# Side-chain swaps in a minibinder against KhpA

The target is the RNA-binding protein KhpA from Mesoaciditogaceae.

Target sequence: MDLKEPLEFFIKSVSKEPQLVKISEKFEGKKVIYEIFVSEEDIGQIIGKDGRTIKSIDLILRSLKKGEGEFELKVIR

Starting binder: MSEEEKEIEALEIALDQYKKLIKKVKNKENKEKGESYATDFKEAIEDLKEILDDDDIDEELLEIALKIFLKGALKMMKILKEKIEKENQ

Modelled complex:
Amino acid sequence: MDLKEPLEFFIKSVSKEPQLVKISEKFEGKKVIYEIFVSEEDIGQIIGKDGRTIKSIDLILRSLKKGEGEFELKVIR
Amino acid sequence: MSEEEKEIEALEIALDQYKKLIKKVKNKENKEKGESYATDFKEAIEDLKEILDDDDIDEELLEIALKIFLKGALKMMKILKEKIEKENQ
């Protein structure tokens, strides 16, 4: 499953400005890096207290992933 | 019923509705993509149910995850419904 589309919806669901959400993919070998771009006002909310929001999104994606391979979420400031 | 159990039930209901929408999809590529998503969502819901039963889980983390999963899944299903309505025009 391509995780980019669900990731975009998960980030939008916690964003004050969902229209400014953009997800990009980078590849480092077999590892996919999902770069998360949001408004500056949303960065804190996307990360959440003690990083719990971004960790929760990571948990969802790991539950959705059924193939082999690695990914990483990276909030771009 | 706990908040997490309510969110799991809502996810299960949403998945059932999504499966019904996929049956209406005419475009082969979109139908196959939708069927793949339905399979992955079902497995994810089952994984999260198993995590909920684990005594070692950070319950606050799981609660936030279930809320985000439900909200995101509903948005994705809304978009699918709109695509199906356009196909039928």

Every structure here is computed, and every verdict on binding is a prediction drawn from a modeled interface rather than a measurement.

## E60R, L61F, L62I and I64F

In what direction, if any, would these swaps move predicted binding?

Result: Sharply downward from the starting design, which remains the running best.

In binder helix 3, E60 originally forms a salt bridge with target R52, L61 lies against target R52, K55 and S56, I64 meets target S56, and L62 grazes target L59. The mutant cannot be placed reliably. Charge repulsion and crowding by two new rings are plausible causes, but neither is isolated.

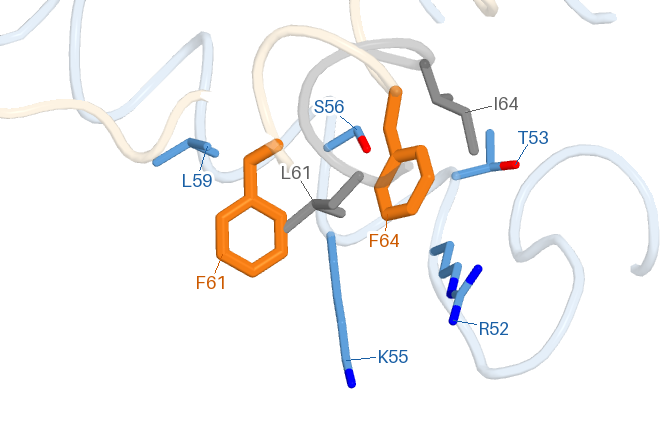
L61F and I64F near target R52, K55 and S56, with old side chains gray, new ones orange and target residues blue. In every panel, a dashed line is a polar contact in that particular model; the description keeps to bonds found in a majority of the models.

## E43M, L61I and F69L

Is this mutant predicted to be a poorer binder than the running best?

Result: No, a better one. It becomes the running best.

In binder helix 2, position 43 trades packing against target K66 for a light touch on target S63. In helix 3, I61 preserves leucine's contacts, including a backbone hydrogen bond with target S56, and L69 still meets target F10 and I60. Binder K71 gains a hydrogen bond to the target S13 backbone, while packing on target M1 and E5 recedes. The aliphatic replacements may fit more comfortably, though none can be credited individually.

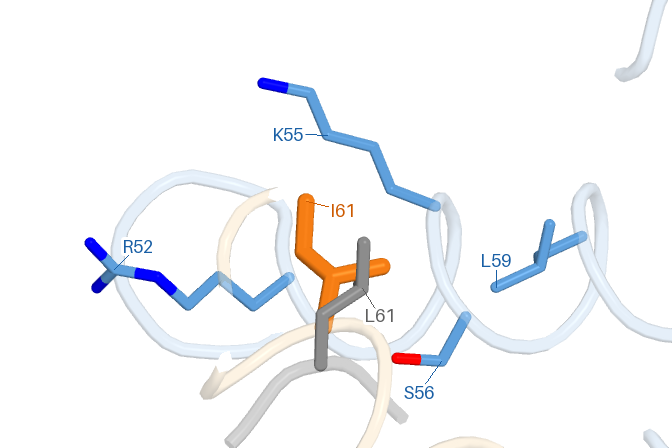
L61I beside target R52, K55, S56 and L59.

## Y37G, D40E and L62I

Are these swaps neutral as far as predicted binding goes?

Result: No, they are strongly detrimental and are dropped.

Glycine at binder position 37 removes a hydrogen bond to target E5 and may loosen helix 2. Consistent with that, binder A44 loses its packing against target S63 and L64. The longer E40 reaches target M1, while position 62 still only brushes target L59. The blame cannot be divided among the three.

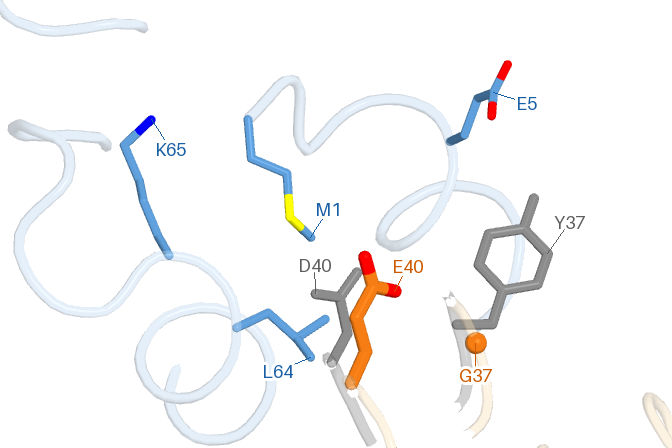
D40E and Y37G near target M1, E5, L64 and K65.

## D58F

Which way, if at all, would D58F move predicted binding?

Result: Steeply downward, so the running best stands.

Binder D58 sits in the loop before helix 3 and forms a salt bridge with target R52. A large, greasy ring may suit this loop poorly. With no dependable model of the mutant complex, however, contacts cannot show whether the lost bridge matters.

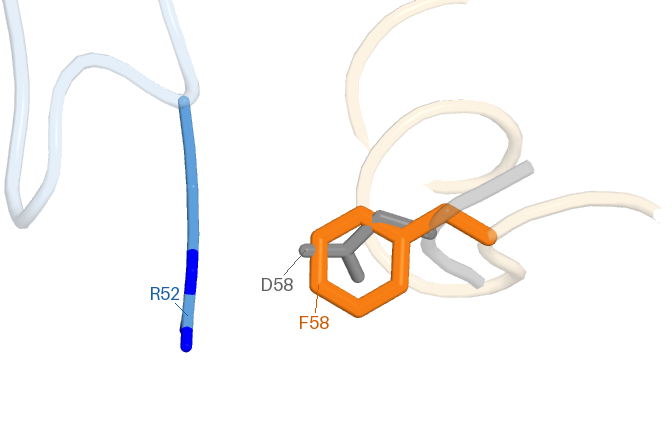
D58F beside target R52.

## F41W, I51V, L62M and K75L

Is this mutant expected to bind more poorly than the running best?

Result: Yes, far more poorly, and it is discarded.

Binder positions 41 and 62 remain marginal contacts, position 51 slips away from target L59 and S63, and L75 meets target F9 as lysine did. Despite some new packing elsewhere, hydrogen bonds from binder D47 to target S63 and from binder K71 to target S13 disappear. These modest shifts do not clearly explain so large a drop.

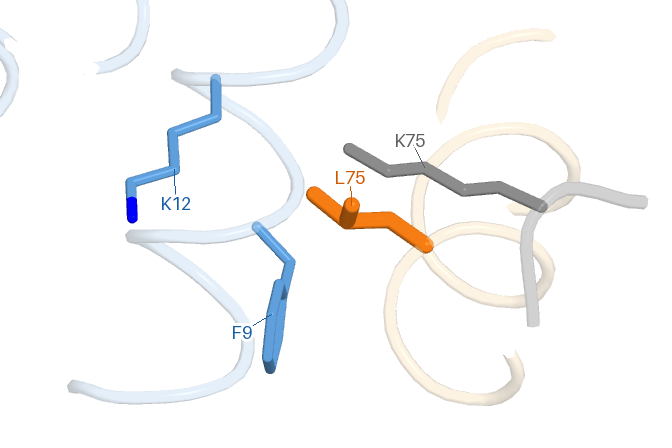
K75L near target F9 and K12.

## Y37H, D40P, A44N and D58L

Is this combination neutral for predicted binding?

Result: No, it is highly detrimental. The running best is unchanged.

The swaps replace the binder's hydrogen-bond partner for target E5, a residue grazing target L64, an alanine against target S63 and L64, and a salt-bridge partner for target R52. No trustworthy binding arrangement emerges. Proline could disrupt helix 2, and polar asparagine may sit badly against leucine, but their effects are not separated.

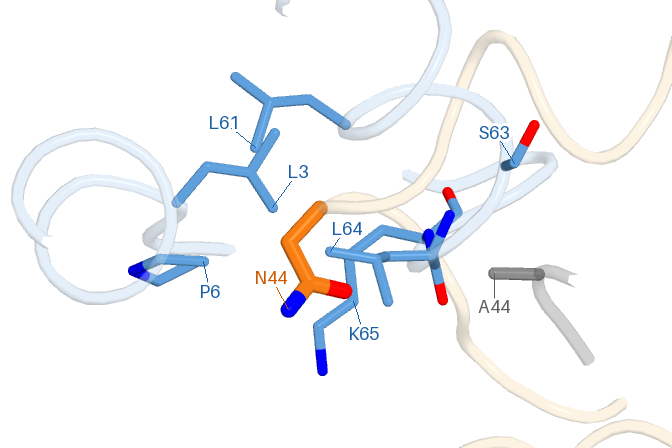
A44N near target P6, S63 and L64, with the mutant laid onto the earlier design's pose.

## L62V

In what direction, if any, would L62V shift predicted binding?

Result: In neither; it stays about level, and leucine is retained.

Both side chains only skim target L59 from binder helix 3. Shortening such a peripheral contact apparently costs little.

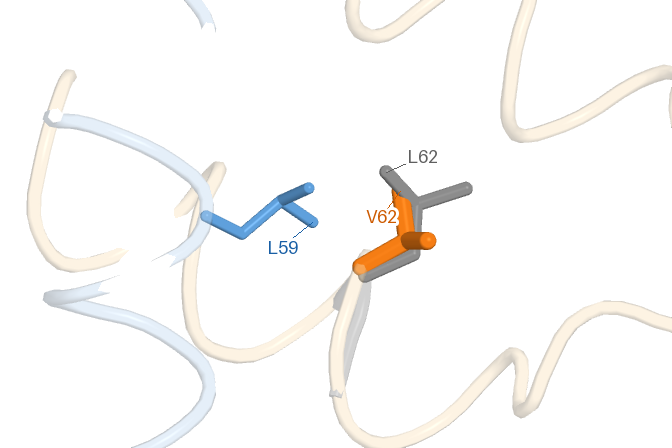
L62V beside target L59.

## S36R, A44I, G72A and K75R

Is this mutant a poorer predicted binder than the running best?

Result: No, it is better, and all four swaps are carried forward.

Binder I44 keeps alanine's contacts with target S63 and L64 and extends to target F10 and I60. In helix 3, A72 packs against target F9 and F10, where glycine hardly reached F9. Binder R75 adds target S13 to its F9 contact, though it approaches the like-charged target K12. Position 36 still has no lasting contact, and binder K71 loses its hydrogen bond.

Fuller coverage of the hydrophobic patch is a likely explanation, although the gain belongs to the group.

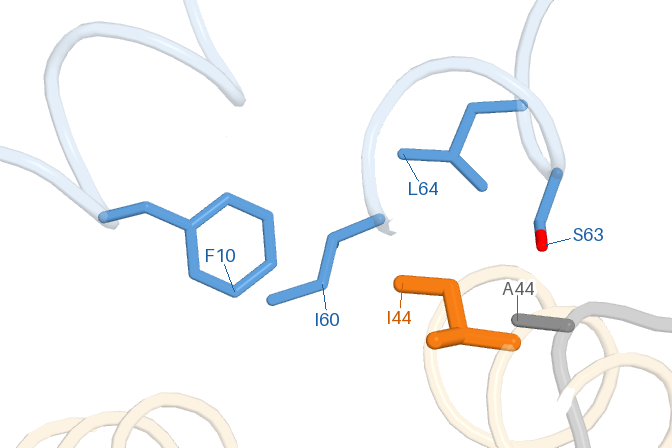
A44I among target F10, I60, S63 and L64.

## L69V

Is L69V a neutral change for predicted binding?

Result: Yes, roughly neutral, so L69 stays.

The shorter valine holds on to target I60 but no longer reaches target F10. Binder I44 and A72 already cover that ring, which may make the loss tolerable.

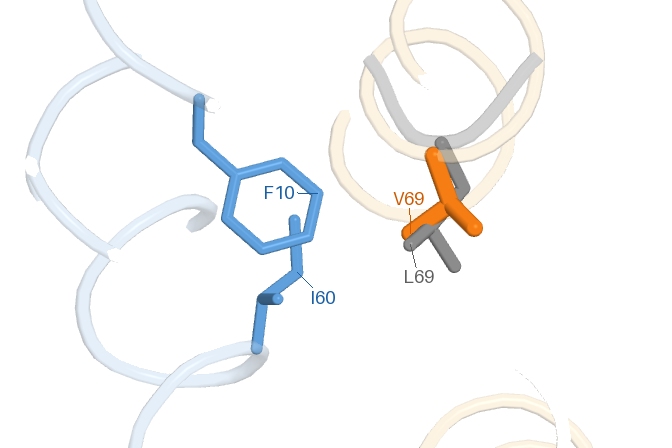
L69V beside target F10 and I60.

## K71L

Would K71L move predicted binding up, down or neither?

Result: Neither, to any clear degree. The swap is not kept.

In the running best, this helix 3 lysine only brushes target S13 and V14. Leucine does the same, so its greater hydrophobicity seems to find little surface to bury.

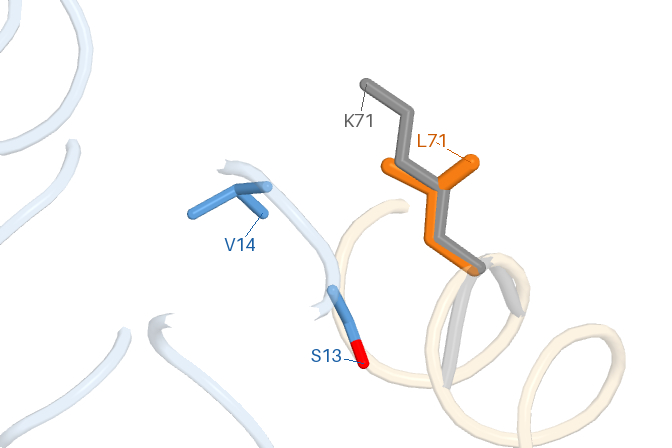
K71L near target S13 and V14.

## Y37M, E60L and L69Y

Is this mutant modeled as a poorer binder than the running best?

Result: Yes, a much poorer one, and it is set aside.

Binder M37 loses the hydrogen bond to target E5. Binder L60 loses both packing and a salt bridge with target R52, and the bridge from binder D58 goes too. Tyrosine at 69 only grazes target I60 and L64, where leucine packed against target F10 and I60. Three parts of the interface weaken together, so no single cause stands out.

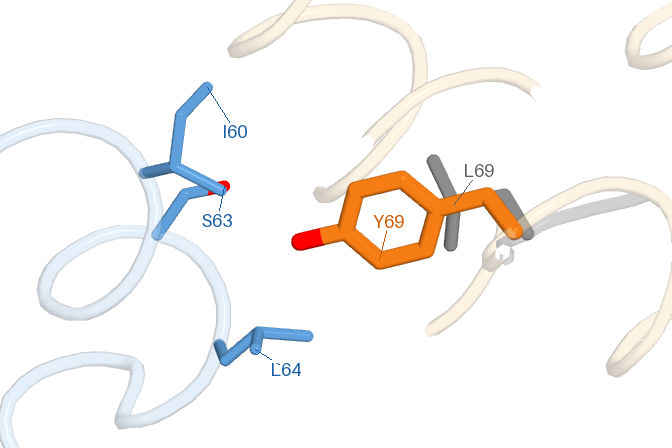
L69Y near target I60, S63 and L64, with the old binder laid onto the new pose.

## I51D

Is I51D neutral as far as predicted binding goes?

Result: Yes, essentially neutral. The running best keeps I51.

Either residue makes only glancing contact with target L59 from binder helix 2, which may be why a charge is tolerated. The salt bridge between binder D58 and target R52 also vanishes without an evident penalty.

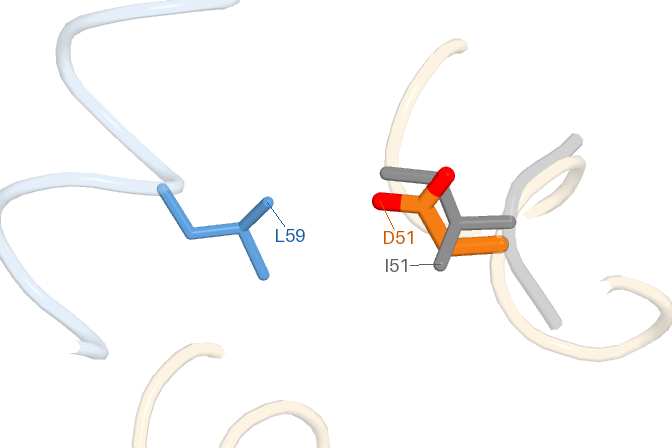
I51D beside target L59.

## D58H

In what direction, if any, would D58H take predicted binding?

Result: It stays about where it is, and D58 remains.

Histidine gives up the salt bridge and only skims target R52, so that bridge looks dispensable in this design. The earlier D58F drop may instead reflect the loop's preference for a polar residue, though that swap was made in a different running best.

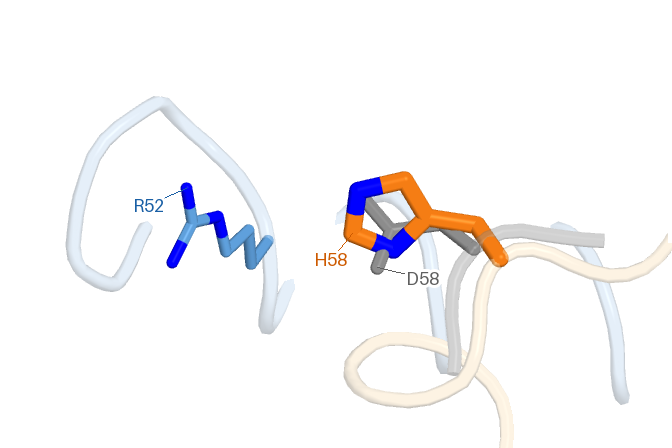
D58H beside target R52.

## D40Y

Is the D40Y mutant predicted to bind more poorly than the running best?

Result: No, it is a better predicted binder and becomes the running best.

Aspartate in binder helix 2 packed only against target L64. Tyrosine keeps that contact, adds target P6 and hydrogen-bonds to target E5. Binder Y37 gives up its own bond to E5 and, along with binder F41, packs against target F9. Binder R36 now forms a salt bridge with E5, while contacts from binder L48 and I68 to target L59 and F10, respectively, fade.

This lone swap earns the credit. Its ring probably suits the nonpolar surface, while its hydroxyl offers the glutamate a partner in place of a like charge.

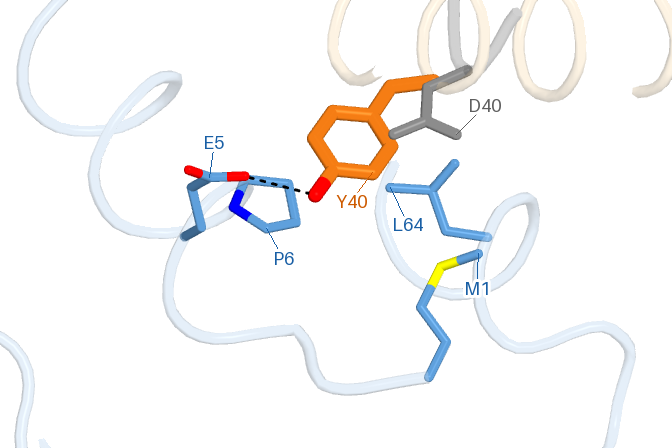
D40Y among target M1, E5, P6 and L64.

## Y40E, I61L and A65G

Are these swaps neutral for predicted binding?

Result: No, they are heavily detrimental and are not adopted.

Binder E40 retains target L64 but loses target P6 and the hydrogen bond to target E5. Binder L61 matches isoleucine's contacts, while G65 gives up firm packing against target I60. New polar contacts, including salt bridges from binder K33 to target E5 and binder D47 to target K66, accompany the loss of binder R36's bridge. Removing the ring and the methyl group probably matters, but their shares are unknown.

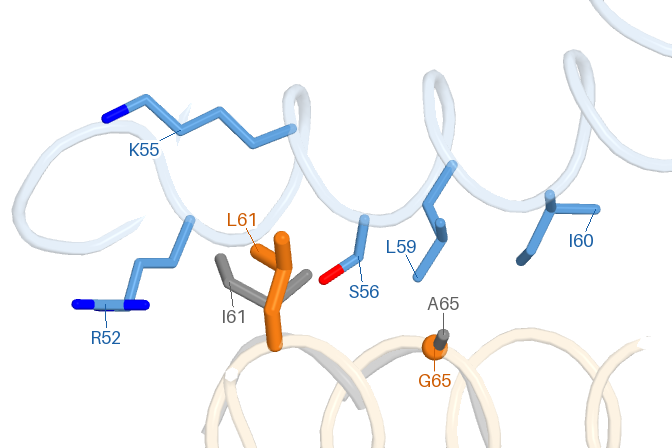
I61L and A65G near target R52, K55, S56, L59 and I60.

## Y37F

Which way, if any, would Y37F move predicted binding?

Result: It holds roughly steady, and Y37 stays.

Phenylalanine preserves this helix 2 residue's packing against target E5 and F9 and adds target P6. With binder Y40 now supplying the hydrogen bond to E5, the hydroxyl at 37 appears expendable.

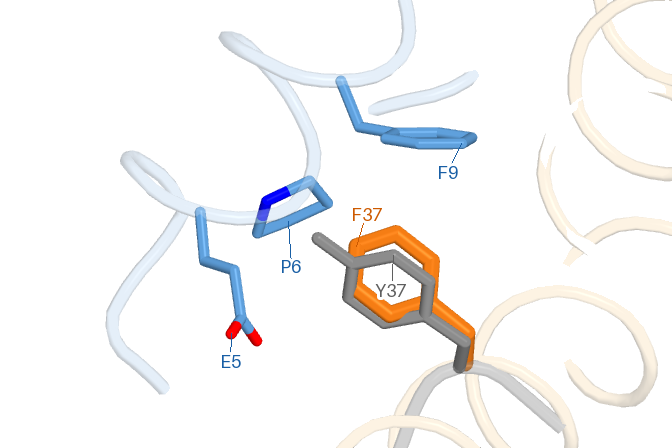
Y37F beside target E5, P6 and F9.

## I64M

Is the I64M mutant a poorer predicted binder than the running best?

Result: No, about equivalent. Isoleucine is retained.

Methionine in binder helix 3 keeps contact with target S56 but lets go of target R52. This polar stretch of the target seems to accept either nonpolar shape.

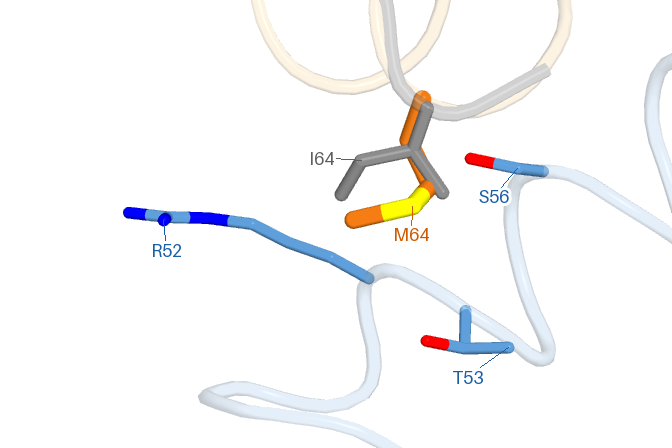
I64M near target R52, T53 and S56.

## T39N

Is T39N neutral as far as predicted binding goes?

Result: Yes, effectively neutral, and it is not carried forward.

Neither threonine nor asparagine makes lasting contact with the target from this spot in binder helix 2, so there is probably little to gain or lose.

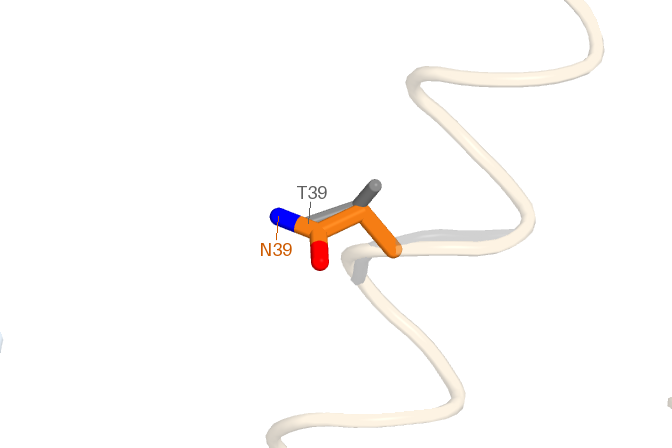
T39N, with no target residue close enough to be drawn.

## What KhpA wants from a binder

The best design overall carries S36R, D40Y, E43M, A44I, L61I, F69L, G72A and K75R. It is predicted to bind far better than the starting design, and its interface is modeled with confidence.

Final binder: MSEEEKEIEALEIALDQYKKLIKKVKNKENKEKGERYATYFKMIIEDLKEILDDDDIDEEILEIALKILLKAALRMMKILKEKIEKENQ

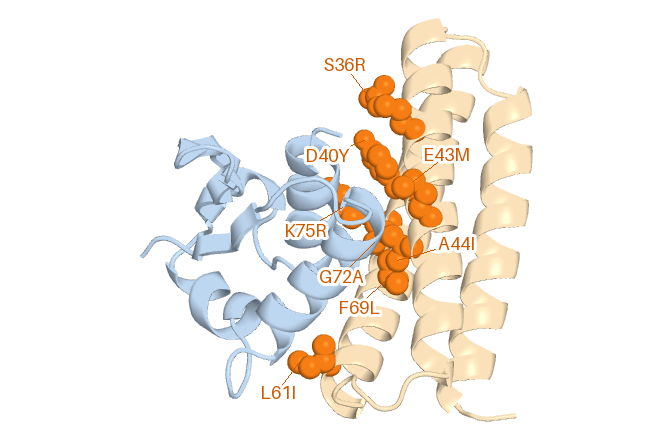
The final complex, with the target pale blue, the binder pale orange and side chains that differ from the start shown as orange spheres.

The predictions favor nonpolar coverage of target F9, F10, I60 and L64. Binder F41, M43, I44, I68, L69 and M76 provide the larger side chains, with alanines at 65 and 72 fitting close to the target. Several of these arrived in groups or were never varied, so their individual worth is uncertain.

The clearest single preference is tyrosine at binder position 40, which combines packing against target P6 and L64 with a hydrogen bond to target E5. Binder R36 supplies a complementary charge, and either tyrosine or phenylalanine serves at 37. Binder D47 adds a hydrogen bond to target S63.

Around target R52 and S56, the favored designs keep an acidic residue at binder position 60, nonpolar chains at 61 and 64, and a polar loop residue at 58. The swaps tested alone at binder positions 39, 51, 62 and 71 make little predicted difference.

The predictions argue against phenylalanine at binder position 58. Less conclusively, because the swaps came in groups, they also discourage glycine or proline in the contacting helices, removal of the ring at 37, loss of the acid at 60, and bulky aromatics at 61, 64 or 69.